A nanobody against a Ktedonobacter ferredoxin

The target, a ferredoxin from Ktedonobacter or possibly one domain of it: MHEPIIESHLQQYTQACNYCHAVCEQTLHYCLHKGGRLLQGDCVQALIDCSQICQLTQDLTLRQSPLQERARDLCAEACHRCTQTCQQFQEDAQMHACANMCQQCATACQ

The starting binder, a nanobody numbered sequentially along its chain: QVQLQESGGGLVQAGGSLRLSCAASGSSLDFNVAGWYRQAPGKQRELVAAITIFGFPSYANSVKGRFTISRDNAANTVYLQMNSLKPEDTAVYYCNVLLEDGGGRIHDYWGQGTQVTVSS

The predicted pose of the binder on its target:
Amino acid sequence: MHEPIIESHLQQYTQACNYCHAVCEQTLHYCLHKGGRLLQGDCVQALIDCSQICQLTQDLTLRQSPLQERARDLCAEACHRCTQTCQQFQEDAQMHACANMCQQCATACQ
Amino acid sequence: QVQLQESGGGLVQAGGSLRLSCAASGSSLDFNVAGWYRQAPGKQRELVAAITIFGFPSYANSVKGRFTISRDNAANTVYLQMNSLKPEDTAVYYCNVLLEDGGGRIHDYWGQGTQVTVSS
């Protein structure tokens, strides 16, 4: 089985949030352990915010909460900011991958 | 000790295809982003593609739609499928992985590179 049993835009929201959350967590770990310029500016804060908001949005969407649309709006903003901060380090494979995932999530939540 | 060995480069006509492989020994790729970089003569090394631990790829704009990065964690190997090759793709291609050392720091590891030459 190469695809999920349920293929809806709602499934696409939750998959995007799930994967973005995971990549942001790994990227946060990466930044904290590599150090240097990755610890300066807004990068760490943007990663933490994006990770937490993506998890929240996934949960609210899965439960069909009346808050889910506002959560997706917030998630799109957090993912966009995270994309911009990670793009400052485009030569770094981890940061490039993270920026791409955050961009996909921002698009999916719009 | 981590060692990366690239293979699969060579001479190919424009429009052709090559598949690069990067085999890792001395560590598992399970916990790292892996990437392919390239360096043409007189240019800085540039990121071509990266793939997350979860298998999600990202690509430089110059190669989107033509190149596909993938990973096989059981084989401890990362691949770069390069289709519709152009002379501008001529470069030495390097595999890169990001690994945590025993002290908790993350370091880049690089292979020796494999030459890709695309003729007109």

The site is mostly helical and spans two stretches of the target, Tyr19 to Lys34 and Gln90 to Met101. The nanobody's CDR2 lays Phe54 and Phe56 against target Tyr19, Ala22, Val23 and Met101, while its CDR3 meets target Tyr30, His33 and Lys34. Binder Val33, Tyr37, Leu47 and Ala50 surround target Ala93.

All structures and outcomes here are computed, and none is measured. Each round changes the binder and is compared with the baseline, the best design so far.

Round 1. For Tyr59Ser + Ile106Met, the predicted binding outcome against the baseline is a wash. Position 59, in CDR2, only grazes target His96 with either side chain. In CDR3, Ile106 rests against target Tyr30 and His33, whereas methionine lies against His29. A flexible nonpolar chain may simply trade one contact surface for another, and neither change is kept.

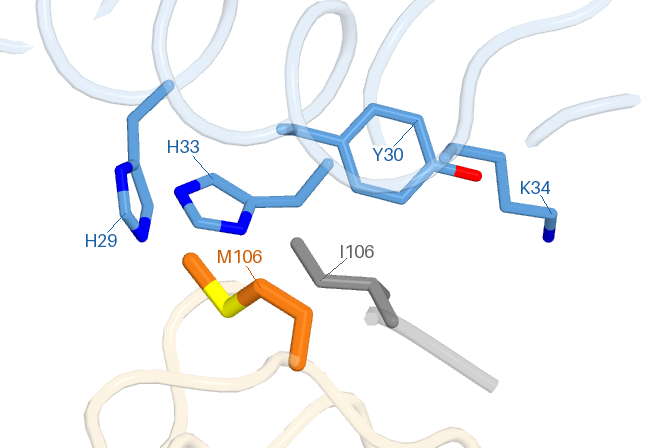
Ile106Met near target His29, Tyr30, His33 and Lys34, with the old side chain in gray, the new one in orange and target residues in blue. Throughout, dashed lines are the polar contacts of just the one model drawn; some don't hold up in repeat predictions, and the text doesn't count them.

Round 2. With Phe31Arg + Gly35Trp, predicted binding shows a large decrease. The variant cannot be placed reliably on the target. In the baseline, CDR1's Phe31 makes no lasting contact and Gly35 just reaches target Ala93. Tryptophan plausibly crowds a space suited to glycine, though the arginine may also contribute.

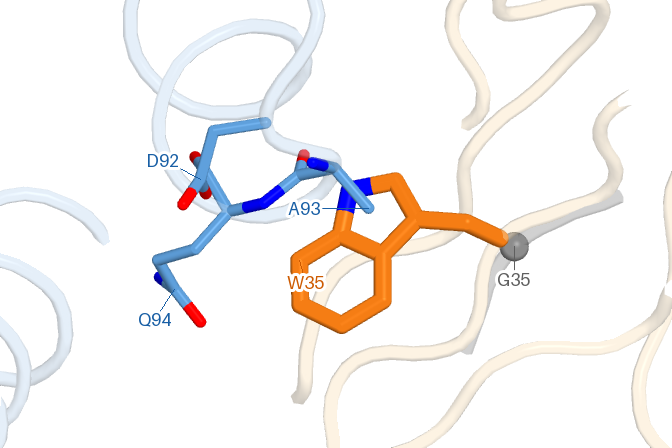
Gly35Trp near target Asp92, Ala93 and Gln94, with the variant laid onto the earlier design's pose.

Round 3. Against the target, Phe56Ala + Ser58Arg is predicted to perform far worse than the baseline. No dependable binding arrangement emerges. In CDR2, Phe56 normally covers target Tyr19 and Met101, while Ser58 hydrogen-bonds to target His96 and lies against Asn100. Alanine removes a broad nonpolar surface and arginine replaces a compact polar group with a long charged one, so either could be responsible.

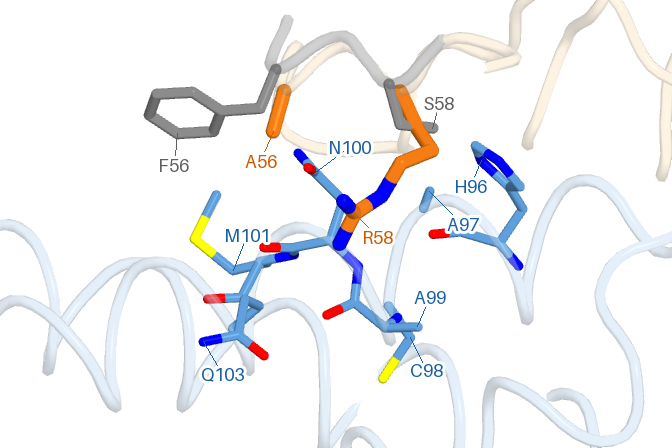
Ser58Arg and Phe56Ala near target His96, Ala97, Asn100 and Met101, with the variant laid onto the earlier design's pose.

Round 4. Ala50Tyr + Ile106Tyr greatly weakens predicted binding. The variant's position on the target is uncertain. CDR2's Ala50 sits directly against target Ala93, a pairing of methyl groups that probably leaves little room for a ring. Tyrosine at 106 may also fit poorly where isoleucine meets target Tyr30 and His33.

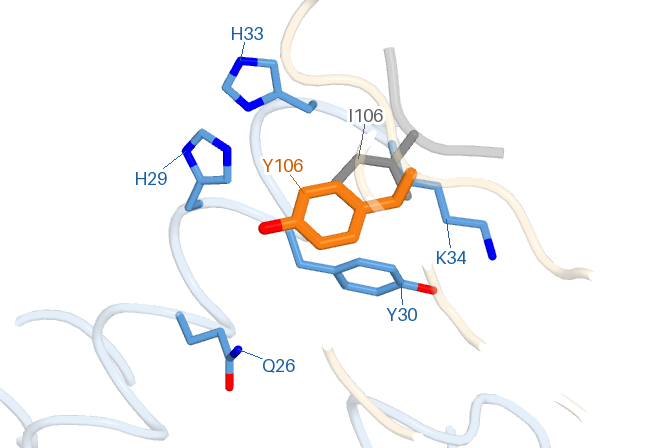
Ile106Tyr near target His29, Tyr30, His33 and Lys34.

Round 5. Ser28Asp brings neither gain nor loss in computed binding. Neither serine nor aspartate at this CDR1 position keeps contact with the target, so the added charge has no evident partner. The backbone of binder Leu47 gains a hydrogen bond to target Glu91, without apparent benefit. The starting design remains the baseline.

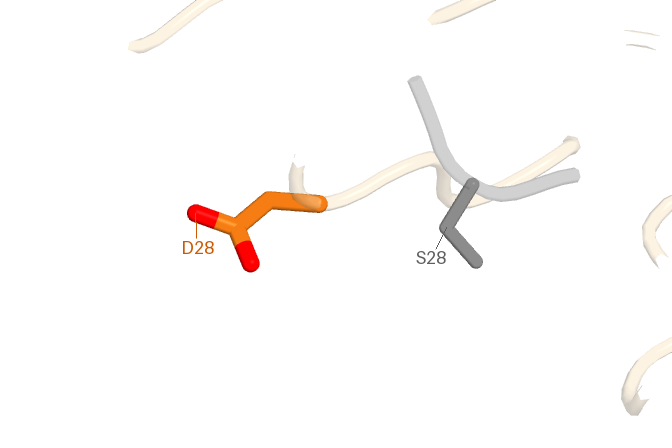
Ser28Asp, with the old binder laid onto the new pose and no target residue close enough to be drawn.

Round 6. For Gly35Ser + Thr52Phe, the expected change in binding is a steep decrease. The model finds no convincing complex. In the baseline, Gly35 skims target Ala93, and CDR2's Thr52 skims target Val23 and Ala97. Both changes add bulk close to the target's helices, which suggests that a light contact need not mean spare room.

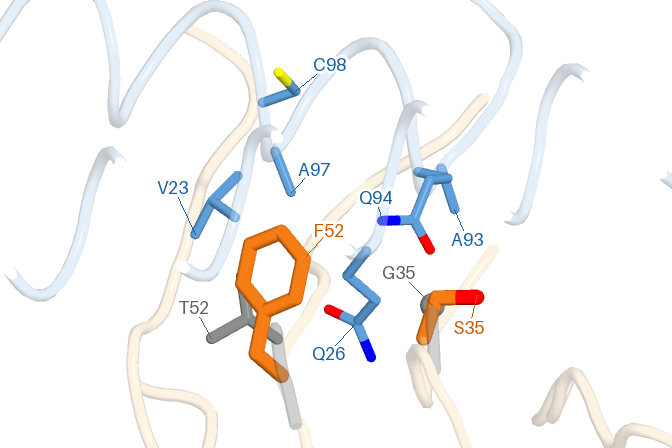
Thr52Phe and Gly35Ser near target Val23, Gln26, Ala93 and Ala97.

Round 7. The Val33Leu + Ile53His variant is predicted to bind worse than the baseline. Leucine keeps the contacts of CDR1's Val33 with target Ala93 and Gln94, and histidine, like CDR2's Ile53, only brushes target Gln26. Elsewhere, binder Ala50 loses its contact with target Ala93, and binder Phe56 loses target Tyr19. One or both larger side chains may push the surfaces slightly apart.

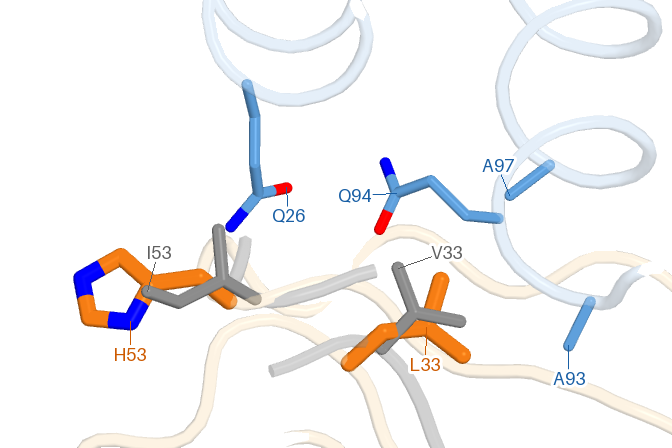
Val33Leu and Ile53His near target Gln26, Ala93, Gln94 and Ala97.

Round 8. Pro57Thr + Arg105Lys strengthens predicted binding. Position 57, in CDR2, remains in marginal contact with target Asn100, as does position 105, in CDR3, with target His33 and Lys34. These contacts do not explain the gain. Replacing proline frees the backbone and lysine retains the positive charge, but neither change can be credited alone. Both enter the baseline.

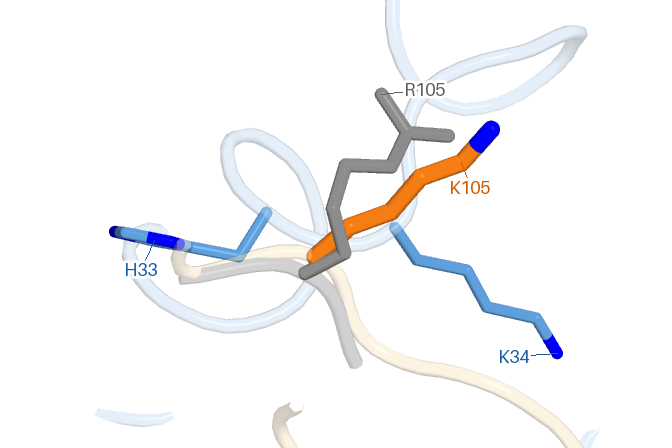
Arg105Lys near target His33 and Lys34.

Round 9. The modelled binding outcome for Thr52Ala + Ile106Ser is a heavy loss. In this baseline, Ile106 lies against target Tyr30, His33 and Lys34 and shares a backbone-to-backbone hydrogen bond with His33. Serine keeps only a faint touch on His33, probably because it is too small and polar to cover the rings. Alanine at 52 gives up a light contact with target Gln94, and binder Ser58 loses its packing and hydrogen bond with target Ala97. New contacts from binder Tyr37 to target Ala93, and from binder Ile53 to target Ala22 and Val23, do not compensate.

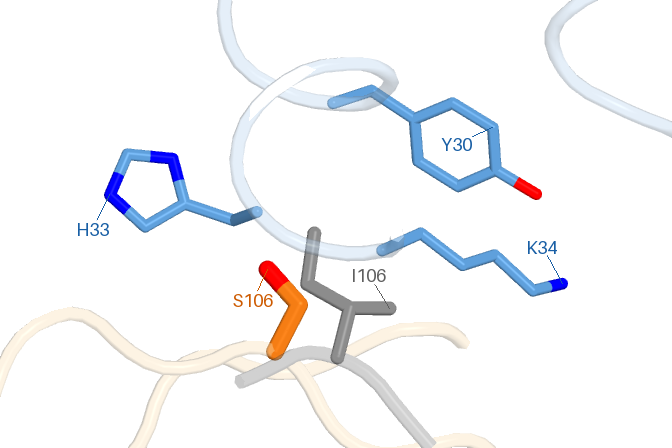
Ile106Ser near target Tyr30, His33 and Lys34.

Round 10. With Phe56Arg + Leu98Pro, computed binding decreases sharply. The variant has no well-defined placement. Arginine brings a charge to where Phe56 rests on the nonpolar target Met101. Proline replaces CDR3's Leu98, a partner of target Tyr30, and may distort the base of the loop. Either could disrupt the interface.

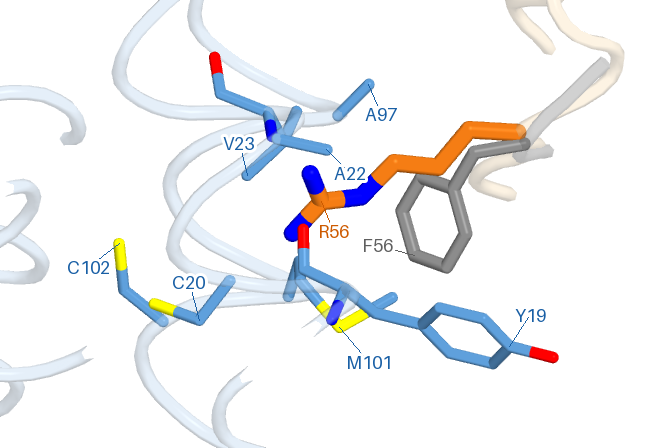
Phe56Arg near target Tyr19, Val23 and Met101, with the variant laid onto the earlier design's pose.

Round 11. Against the target, Tyr59Asp is expected to do worse than the baseline. Both side chains only graze target His96, but the neighbouring binder Ser58 loses its hydrogen bond to the backbone of target Ala97. Since serine is tolerated here in round 1, the cost may come from aspartate's charge or its effect on the local backbone, more than from losing the ring.

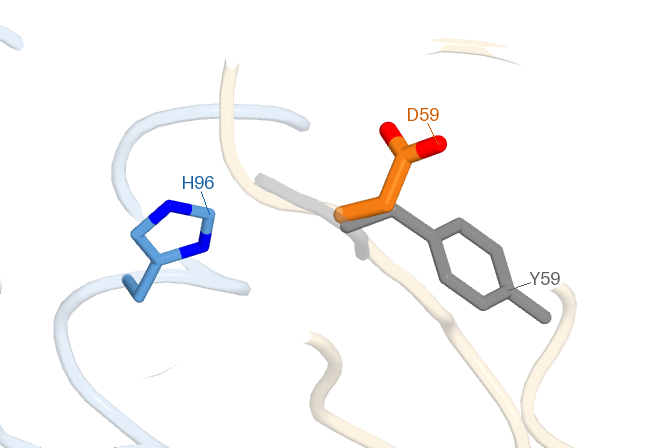
Tyr59Asp near target His96.

Round 12. Phe54Leu, in CDR2, improves predicted binding. In the baseline, phenylalanine contacts target Ala22 and Gln26, while leucine retains only Gln26, so added contact does not account for the gain. A smaller side chain that is still nonpolar may settle more easily against this helix. Leu54 joins the baseline.

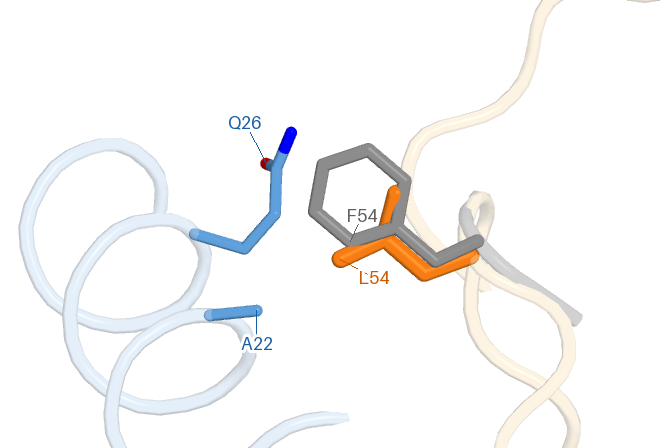
Phe54Leu near target Ala22 and Gln26.

Round 13. Relative to the baseline, Tyr59Gln + Gly104Tyr is a loss in predicted binding. Position 59 keeps its light touch on target His96. In CDR3, the backbone hydrogen bond from Gly104 to target His33 gives way to tyrosine packing against that residue, and binder Glu100 gains a hydrogen bond to it. Glycine may allow a loop shape that tyrosine cannot adopt, although Gln59 could share the cost.

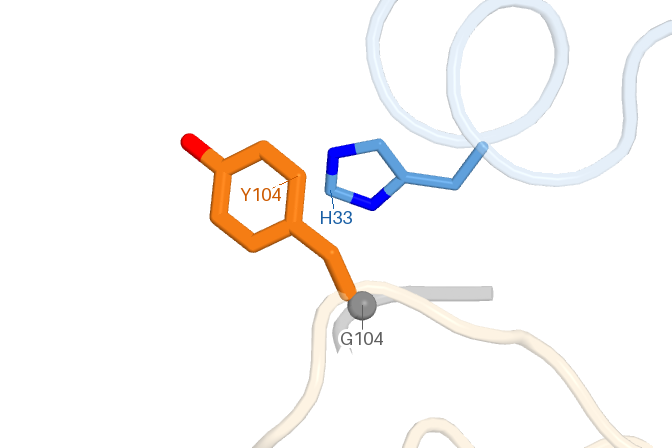
Gly104Tyr near target His33.

Round 14. For Asn32Ser + Leu54Glu, the modelled change in binding is a decrease. CDR1's Asn32 brushes target Tyr30 and Gln94, and serine holds neither contact. Glutamate still lies against target Gln26, but puts a charge where nonpolar residues have served, which may be unfavourable. The backbone of binder Thr57 also loses a hydrogen bond to target Asn100.

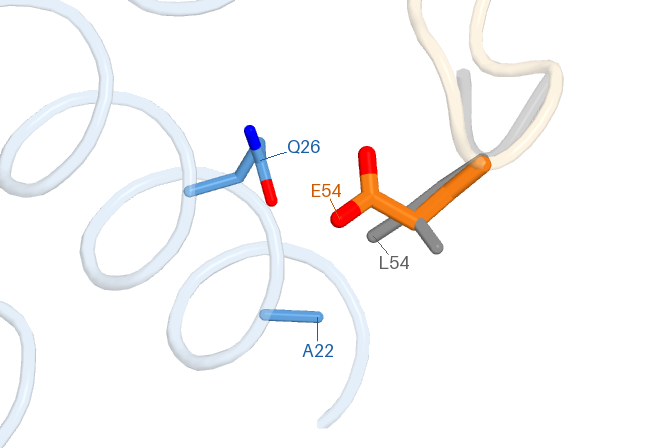
Leu54Glu near target Ala22 and Gln26.

Round 15. The Ala50Leu + Leu54Phe variant is predicted to perform far worse than the baseline. It cannot be positioned with confidence. Restoring Phe54 beside target Gln26 merely recreates the round 8 design, which forms a well-defined complex, so the collapse points to Leu50. As with tyrosine in round 4, the likely problem is too much bulk facing target Ala93.

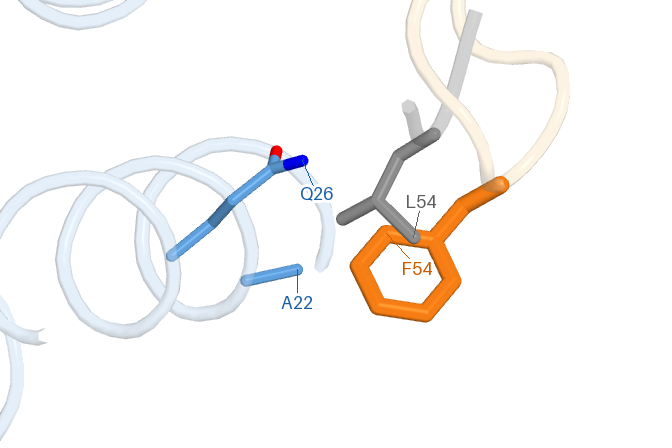
Leu54Phe near target Ala22 and Gln26.

Round 16. Asn32Gln + Leu98Asn strengthens computed binding. Leu98 offers only nonpolar contact to target Tyr30 and Lys34, whereas asparagine stays against Tyr30 and hydrogen-bonds to both, suiting their polar tips. The longer Gln32 adds target His29 to its light contacts with Tyr30 and Gln94. Binder Val33 gains contact with target Tyr30, while binder Asp108 loses its salt bridge to target Lys34. The new hydrogen bonds plausibly outweigh that loss, but the two changes are not separated. Both are kept.

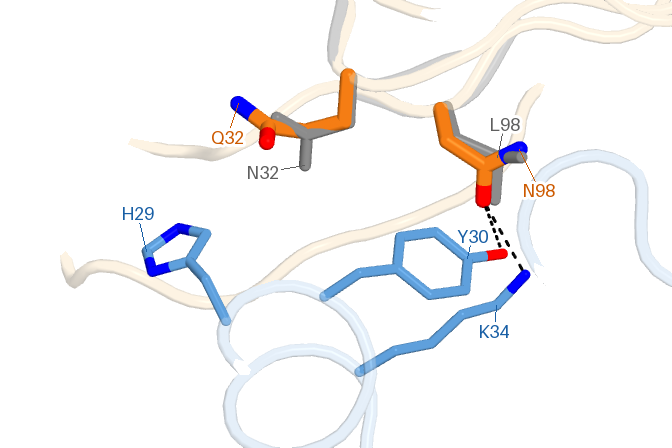
Leu98Asn and Asn32Gln near target His29, Tyr30 and Lys34.

The best design carries Asn32Gln + Phe54Leu + Pro57Thr + Leu98Asn + Arg105Lys. It has a confidently modelled interface and is predicted to bind far better than the starting nanobody.

Its sequence: QVQLQESGGGLVQAGGSLRLSCAASGSSLDFQVAGWYRQAPGKQRELVAAITILGFTSYANSVKGRFTISRDNAANTVYLQMNSLKPEDTAVYYCNVNLEDGGGKIHDYWGQGTQVTVSS

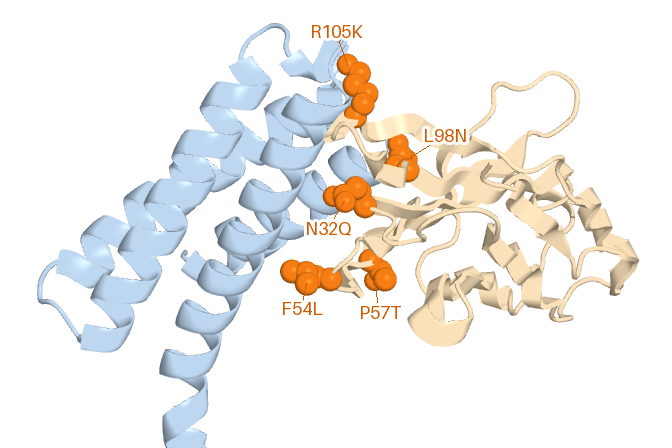
The whole final complex, with the target in pale blue, the binder in pale orange and side chains that differ from the start as orange spheres.

The predictions favor a close fit around target Ala93. Binder Val33, Leu47 and Ala50 enclose it, and Tyr37 hydrogen-bonds to the target backbone at Glu91 and Ala93. Position 50 should stay small, and variants that enlarge binder positions 33, 35 or 52 also fare worse, though always alongside another change.

In CDR2, they favor a nonpolar Leu54 by target Ala22 and an aromatic Phe56 across target Tyr19, Val23 and Met101. Beside these, a compact Ser58 hydrogen-bonds to target His96 and the backbone of Ala97, and the backbone of Thr57 bonds to target Asn100. Variants with a charge at binder positions 54, 56, 58 or 59 all lose predicted binding, though only Asp59 is tested alone.

In CDR3, the favored design combines hydrogen bonds with moderate nonpolar bulk. Binder Asn98 bonds to target Tyr30 and Lys34, binder Glu100 to target His29, and the backbones of binder Gly104 and Ile106 to target His33, while the isoleucine side chain covers Tyr30, His33 and Lys34. The predictions argue for keeping that glycine and a medium-sized nonpolar residue at 106, and for avoiding added bulk where the two surfaces already meet closely.